# Nanobody variants against a Stomatobaculum thioredoxin family protein

The target is a thioredoxin family protein from Stomatobaculum.

Target sequence: MTVEIKQYGAETCAPCVAIRRKLEEWQQAHPTVIYRYLPIEDHQEEAAQKGILSVPTVIAVIDGTEVAREAGYFSLDKMLTRLERYMKMAGEAES

Starting nanobody, numbered sequentially along the chain: DVQLVESGGGLVQPGGSLRLSCAASESISSIFGIAWYRQGPGEQRELVAVIYSNGRTYYADSVKGRFTISRDNAKNMVYLLMSNLRPEDTAVYYCNRGSDGPWGQGTQVTVSS

Predicted complex (target, then binder):
Amino acid sequence: MTVEIKQYGAETCAPCVAIRRKLEEWQQAHPTVIYRYLPIEDHQEEAAQKGILSVPTVIAVIDGTEVAREAGYFSLDKMLTRLERYMKMAGEAES
Amino acid sequence: DVQLVESGGGLVQPGGSLRLSCAASESISSIFGIAWYRQGPGEQRELVAVIYSNGRTYYADSVKGRFTISRDNAKNMVYLLMSNLRPEDTAVYYCNRGSDGPWGQGTQVTVSS
């Protein structure tokens, strides 16, 4: 099972810095989760194709399938709690 | 929420030009990205062009070189200038800021001889 969190940000985005810091701390407690910070300026085609028109945008992916997306003003804690539940359910199915 | 209203669609001959307008209910200078999408009959909505607040643009391969997206912050408008139009460009065109909020009604573009 591969779990990835993609955070799209921008060069000038104070909320992006706050979200990035929280995700880095959370990822330390979940070391098998891949976290990637993706500045829109360096990923314009990918971001546009995914309909990413605001920052921060956080996308959670399990085994290549997007399972959650939040943008702008949202509760990261609620998103991460939902992701932890998905990971537990997927881990149980593997056993 | 920012409301976006599409206009400027119509019937045009192949090879013709048309300018679509996207009017915003508040200042677009605070909106990070605005995009045009289109949906043909029985098709899924597809991305056409994006303009970001820093002025950078992206175009789908199918329209690159023929369409130009622009923004006018003073008028709270985003435009899509469509040139050398083809029958496959026939669709309802929508502008959107990428939220889960409602899509507008769109503006119909029909390219037919």

All structures and binding effects here are computed predictions, and none has been measured.

## CDR3 and the edge of CDR2

The first variant is S99E, in the binder's CDR3, where Ser99 has no consistent contact with the target. The predicted interface after S99E is plausibly as stable as before. Glu99 finds no lasting partner either, so the added charge probably has nothing to act on. The starting design stays in place.

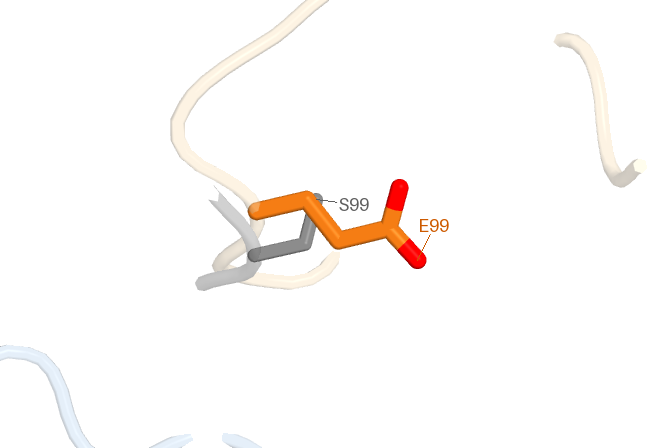
S99E, with the old side chain in gray and the new one in orange; target residues, blue in these close-ups, are too distant to be drawn here. These views use one predicted model apiece and draw its polar contacts as dashes; the description keeps to bonds found in a majority of the models.

T57H changes a CDR2 threonine that only grazes the target's Gln44. Once it is in the sequence, affinity is expected to be essentially unchanged, and Thr57 stays. His57 makes the same marginal contact, which suggests that extra side-chain bulk here adds little to the interface.

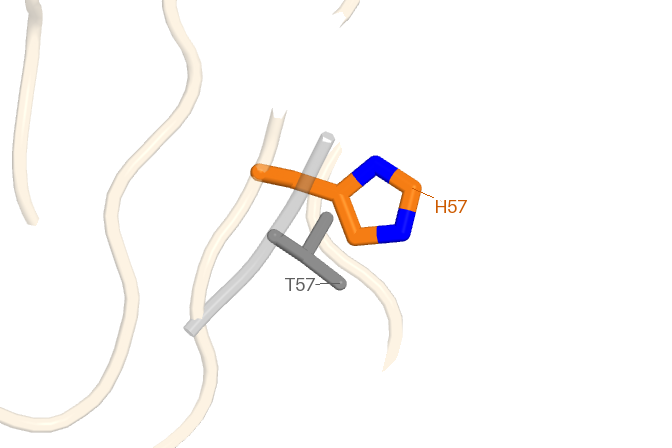
T57H in close-up, with no target residue near enough to be drawn.

Also in CDR2, N54H replaces an asparagine that brushes the target's Glu41. When it is introduced into the best design so far, modelled binding holds steady. His54 does rest more fully against Glu41, but that contact apparently brings no net benefit, and the change is not kept.

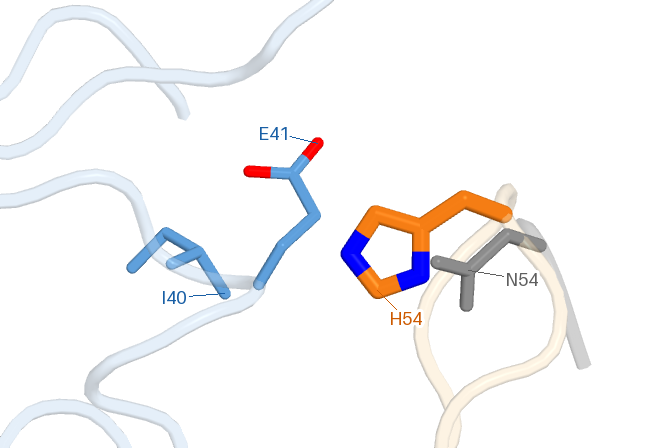
N54H beside target residues Ile40 and Glu41.

## CDR1 and the nonpolar patch

F32R changes a CDR1 phenylalanine that lies against the target's Ala10, Ile40, Leu53, Ser54 and Val55. With this change, the nanobody is predicted to become a far weaker binder, so Phe32 stays. The variant cannot be placed reliably on the target, leaving no new contacts to read. The likely problem is that a mostly nonpolar patch suits an aromatic ring, while arginine would have to shed water from its charged group to lie there.

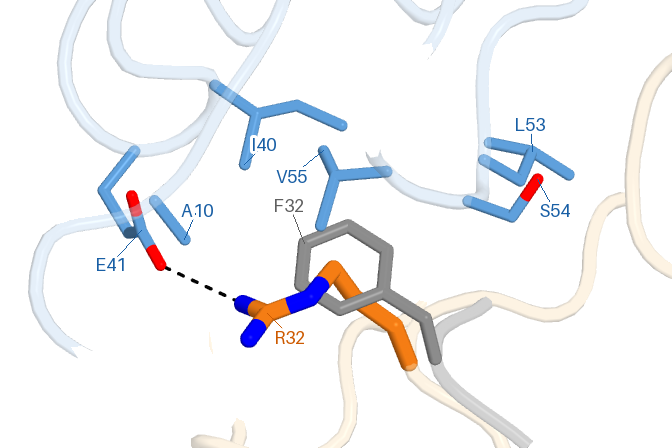
F32R among target residues Ala10, Ile40, Glu41, Leu53, Ser54 and Val55.

## CDR2 along the target's helical face

The binder's Tyr58 sits against the target's Glu45 and Ala48 and hydrogen bonds to its Gln49. After Y58L, the modelled interface is plausibly less stable, and the change is dropped. No dependable bound structure emerges. Leucine has neither the flat ring nor the hydroxyl of tyrosine, and it may fit this stretch of helix too poorly to replace what they provide.

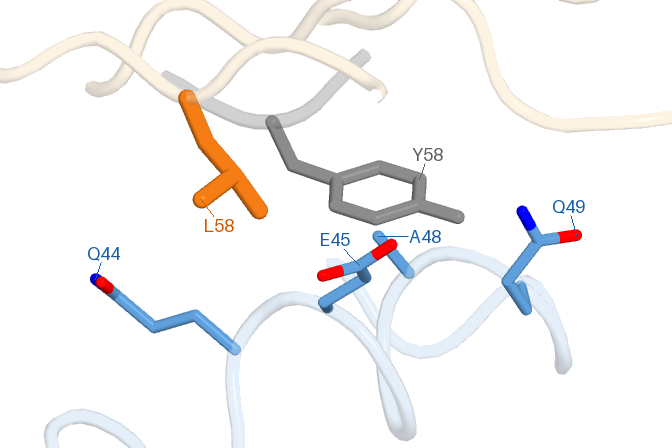
Y58L with target residues Gln44, Glu45, Ala48 and Gln49.

R56G removes the side chain of the binder's Arg56, which leans on the target's Gln44. Once R56G is in the sequence, predicted affinity is higher, and this becomes the best design so far. Gly56 hardly reaches Gln44, but the binder's Tyr52 gains a hydrogen bond to the backbone of the target's Ala48. Losing a bulky side chain, or gaining glycine's backbone freedom, may let CDR2 settle more favorably. A residue can touch the target and still be worth removing.

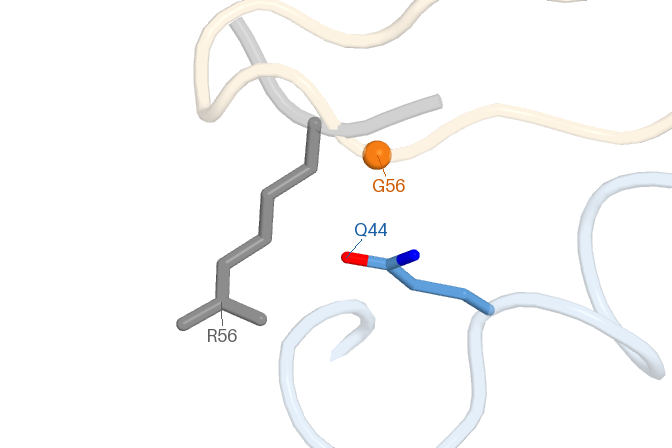
R56G next to target residue Gln44.

Y58L is now made in the design carrying Gly56, where Tyr58 lies against the target's Glu45, Ala48 and Gln49. Computed binding declines, and Tyr58 is retained. The variant's position on the target is again uncertain, so contacts cannot explain the loss. Seeing it in both backgrounds suggests that leucine's difficulty does not depend on the binder's residue 56.

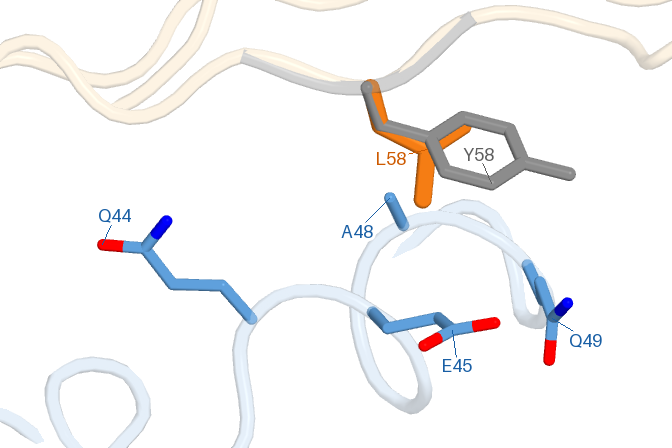
Y58L laid onto the earlier design's pose, with target residues Gln44, Glu45, Ala48 and Gln49.

Y52R replaces a CDR2 tyrosine that contacts the target's Ile40, Ala48 and Leu53 and hydrogen bonds to the target backbone at Ala48 and Ile52. Once it is introduced, the nanobody is expected to be a much weaker binder, and the change is discarded. No trustworthy complex is predicted. Tyrosine probably suits this site by offering both a ring for the nonpolar side chains and a hydroxyl for the backbone. Arginine can donate hydrogen bonds, but it brings flexibility and charge into largely nonpolar surroundings.

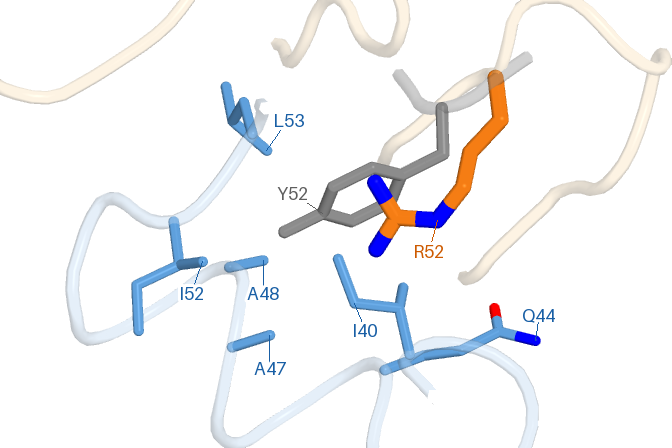
Y52R among target residues Ile40, Gln44, Ala47, Ala48, Ile52 and Leu53.

## CDR3 and CDR1 beside the target's loop

S99E is next tried alongside Gly56, in a design where the binder's Ser99 still has no regular target partner. The modelled interface is plausibly just as stable afterward, and serine stays. Glu99 now skims the target's Ser54, but so light a touch probably leaves the carboxylate mostly in water.

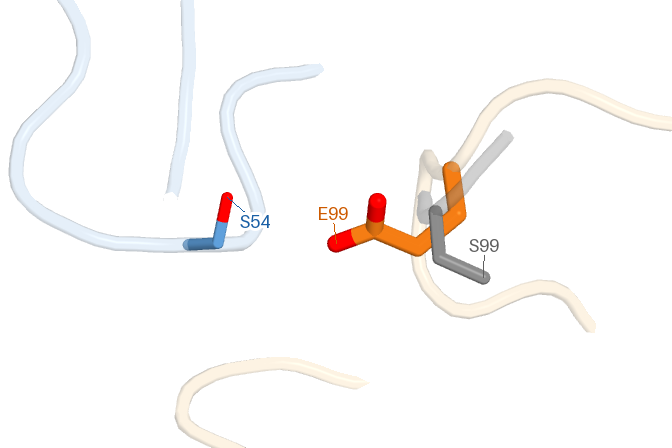
S99E near target residue Ser54.

F32N puts a small amide in place of the binder's Phe32, which in this design covers the target's Ala10, Ile40, Ser54 and Val55. With F32N in the sequence, predicted affinity is far lower, so phenylalanine is kept. There is no reliable bound arrangement to inspect. Since neutral asparagine and charged arginine both do badly, the simplest inference is that this patch needs the broad nonpolar surface that both take away.

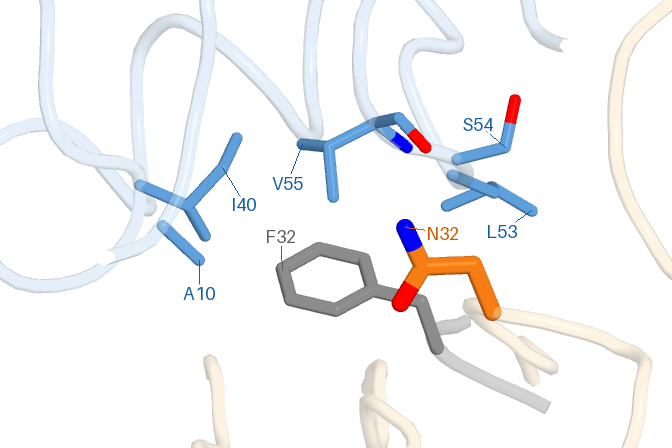
F32N with target residues Ala10, Ile40, Leu53, Ser54 and Val55.

## The target helix around Glu45

Y58V puts a short, branched side chain where the binder's tyrosine meets the target's Glu45, Ala48 and Gln49. When it is introduced into the best design so far, predicted binding improves, and Val58 is carried forward with Gly56. Valine nestles against the target's Gln44, Glu45 and Ala48, and the binder's Lys64 gains a salt bridge to that same glutamate.

The position therefore does not seem to require a ring, yet the leucine variants show that being nonpolar is not enough. Valine is shorter than leucine and branches closer to the backbone, which may allow a snugger approach to the helix.

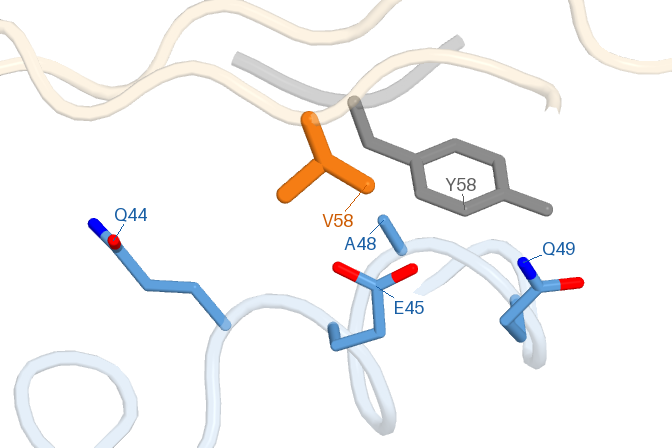
Y58V against target residues Gln44, Glu45, Ala48 and Gln49.

## The CDR1 backbone

G33Y adds a large side chain at the binder's Gly33, whose backbone hydrogen bonds to the backbone of the target's Leu53. The nanobody is predicted to become a far weaker binder, and Gly33 stays. The variant has no well-defined placement on the target. A main-chain hydrogen bond brings two chains close together, so a likely explanation is that there is no room for the ring, although the loop may also depend on glycine's flexibility.

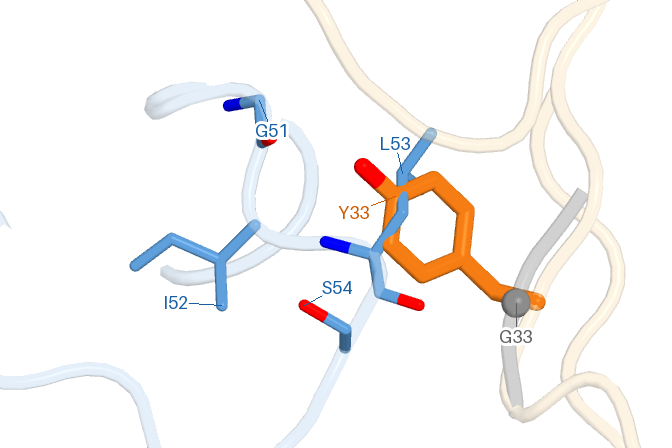
G33Y laid onto the earlier design's pose, with target residues Gly51, Ile52, Leu53 and Ser54.

## The tip of CDR2

N54L replaces the binder's Asn54, now in faint contact with the target's Glu41 and Gln44. The computed interface after N54L is plausibly no more or less stable, and the change is not adopted. Leu54 rests on the target's Ile40 and Glu41. As with histidine, added packing alone appears to earn little here.

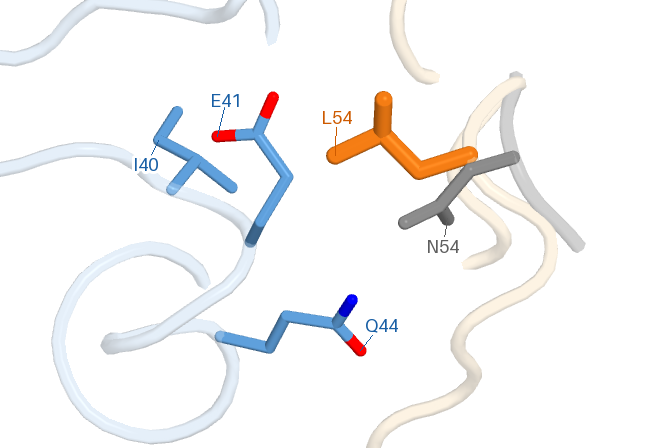
N54L beside target residues Ile40, Glu41 and Gln44.

N54Y replaces the same asparagine, with its light contacts to the target's Glu41 and Gln44. Once it is in the sequence, affinity is expected to be higher, and Tyr54 joins Gly56 and Val58 in the best design so far. Like leucine, tyrosine lies on the target's Ile40 and Glu41, but it also hydrogen bonds to the target's Gln44. The backbone of the binder's Thr57 gains a hydrogen bond to that glutamine too, while the salt bridge from binder Lys64 to target Glu45 is lost.

Packing combined with hydrogen bonding probably sets tyrosine apart from histidine and leucine. The salt bridge seems dispensable, since predicted binding improves without it.

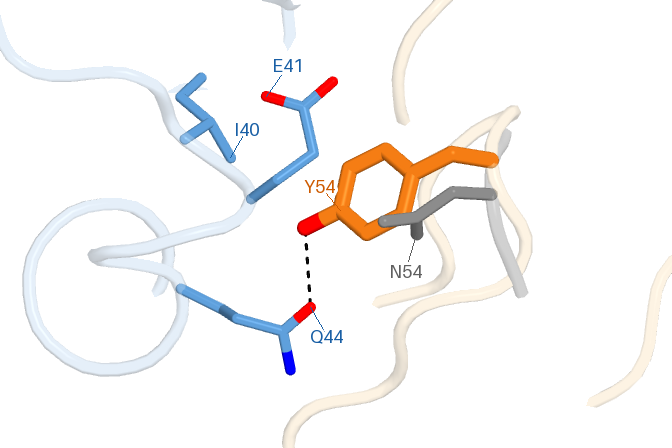
N54Y beside target residues Ile40, Glu41 and Gln44.

## Around the target's Leu53 and Ala48

G98I gives a side chain to a CDR3 glycine that only just reaches the target's Leu53. When it enters the best design so far, modelled binding holds steady, and Gly98 remains. Ile98 makes no more of Leu53 than glycine does. The binder's Ser99 now touches the target's Gly51 and hydrogen bonds to its backbone, but the contacts do not explain why this brings no gain.

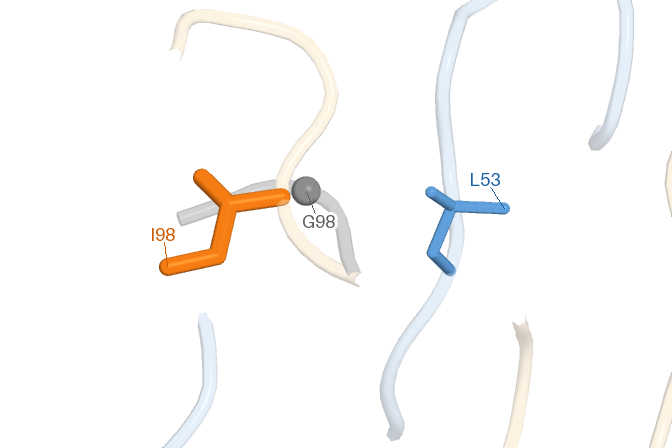
G98I near target residue Leu53.

V50I lengthens a CDR2 valine that sits against the target's Ala48 and Leu53. Once it is introduced, the nanobody is predicted to be a weaker binder, so Val50 is kept. Ile50 touches the same residues, but its neighbors suffer: binder Leu47 loses contact with target Ala48, binder Tyr52 loses its hydrogen bond to that alanine's backbone, and binder Val58 no longer rests on target Glu45. Valine probably fills the space already, so the extra carbon acts as a wedge.

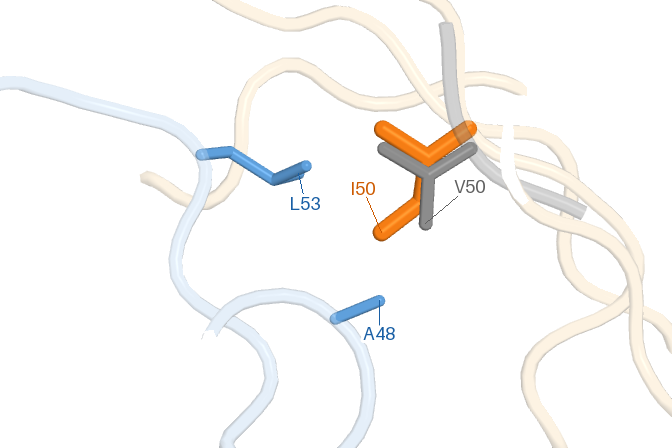
V50I with target residues Ala48 and Leu53.

## The interface as a whole

The best design overall carries N54Y+R56G+Y58V. It is predicted to bind far better than the starting nanobody, and its interface is modelled with confidence.

Final sequence: DVQLVESGGGLVQPGGSLRLSCAASESISSIFGIAWYRQGPGEQRELVAVIYSYGGTVYADSVKGRFTISRDNAKNMVYLLMSNLRPEDTAVYYCNRGSDGPWGQGTQVTVSS

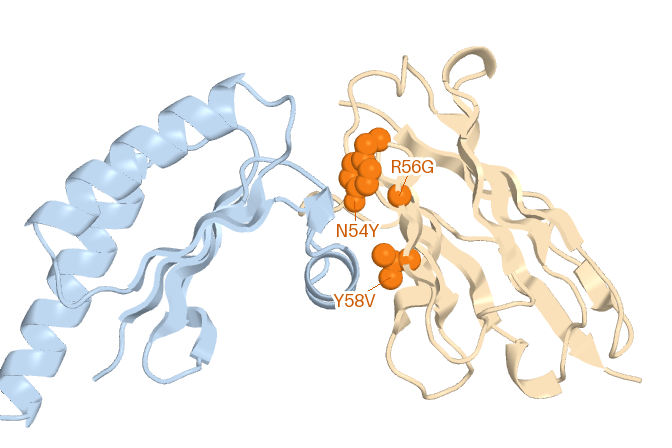
The whole final complex, with the target in pale blue, the binder in pale orange and the side chains that differ from the start as orange spheres.

The predictions favor a binder that covers the target's nonpolar surface around Ile40, Ala48, Leu53 and Val55 while hydrogen bonding to the nearby backbone. On the binder, that means a large nonpolar ring at Phe32, glycine at 33, a side chain no bulkier than valine at 50, and the ring and hydroxyl of Tyr52. The binder's Ala35 and Leu47 also touch this surface, though no variant tests them.

Along the target's helical face, the predictions favor glycine at binder position 56, compact valine at 58, and a tyrosine at 54 that both packs and hydrogen bonds to the target's Gln44. They argue against charged or small polar residues at binder position 32, a bulky ring at 33, isoleucine at 50, arginine at 52 and leucine at 58. The changes tried at binder positions 57, 98 and 99 make little predicted difference, leaving the close fit of CDR1 and CDR2 as the thing to protect.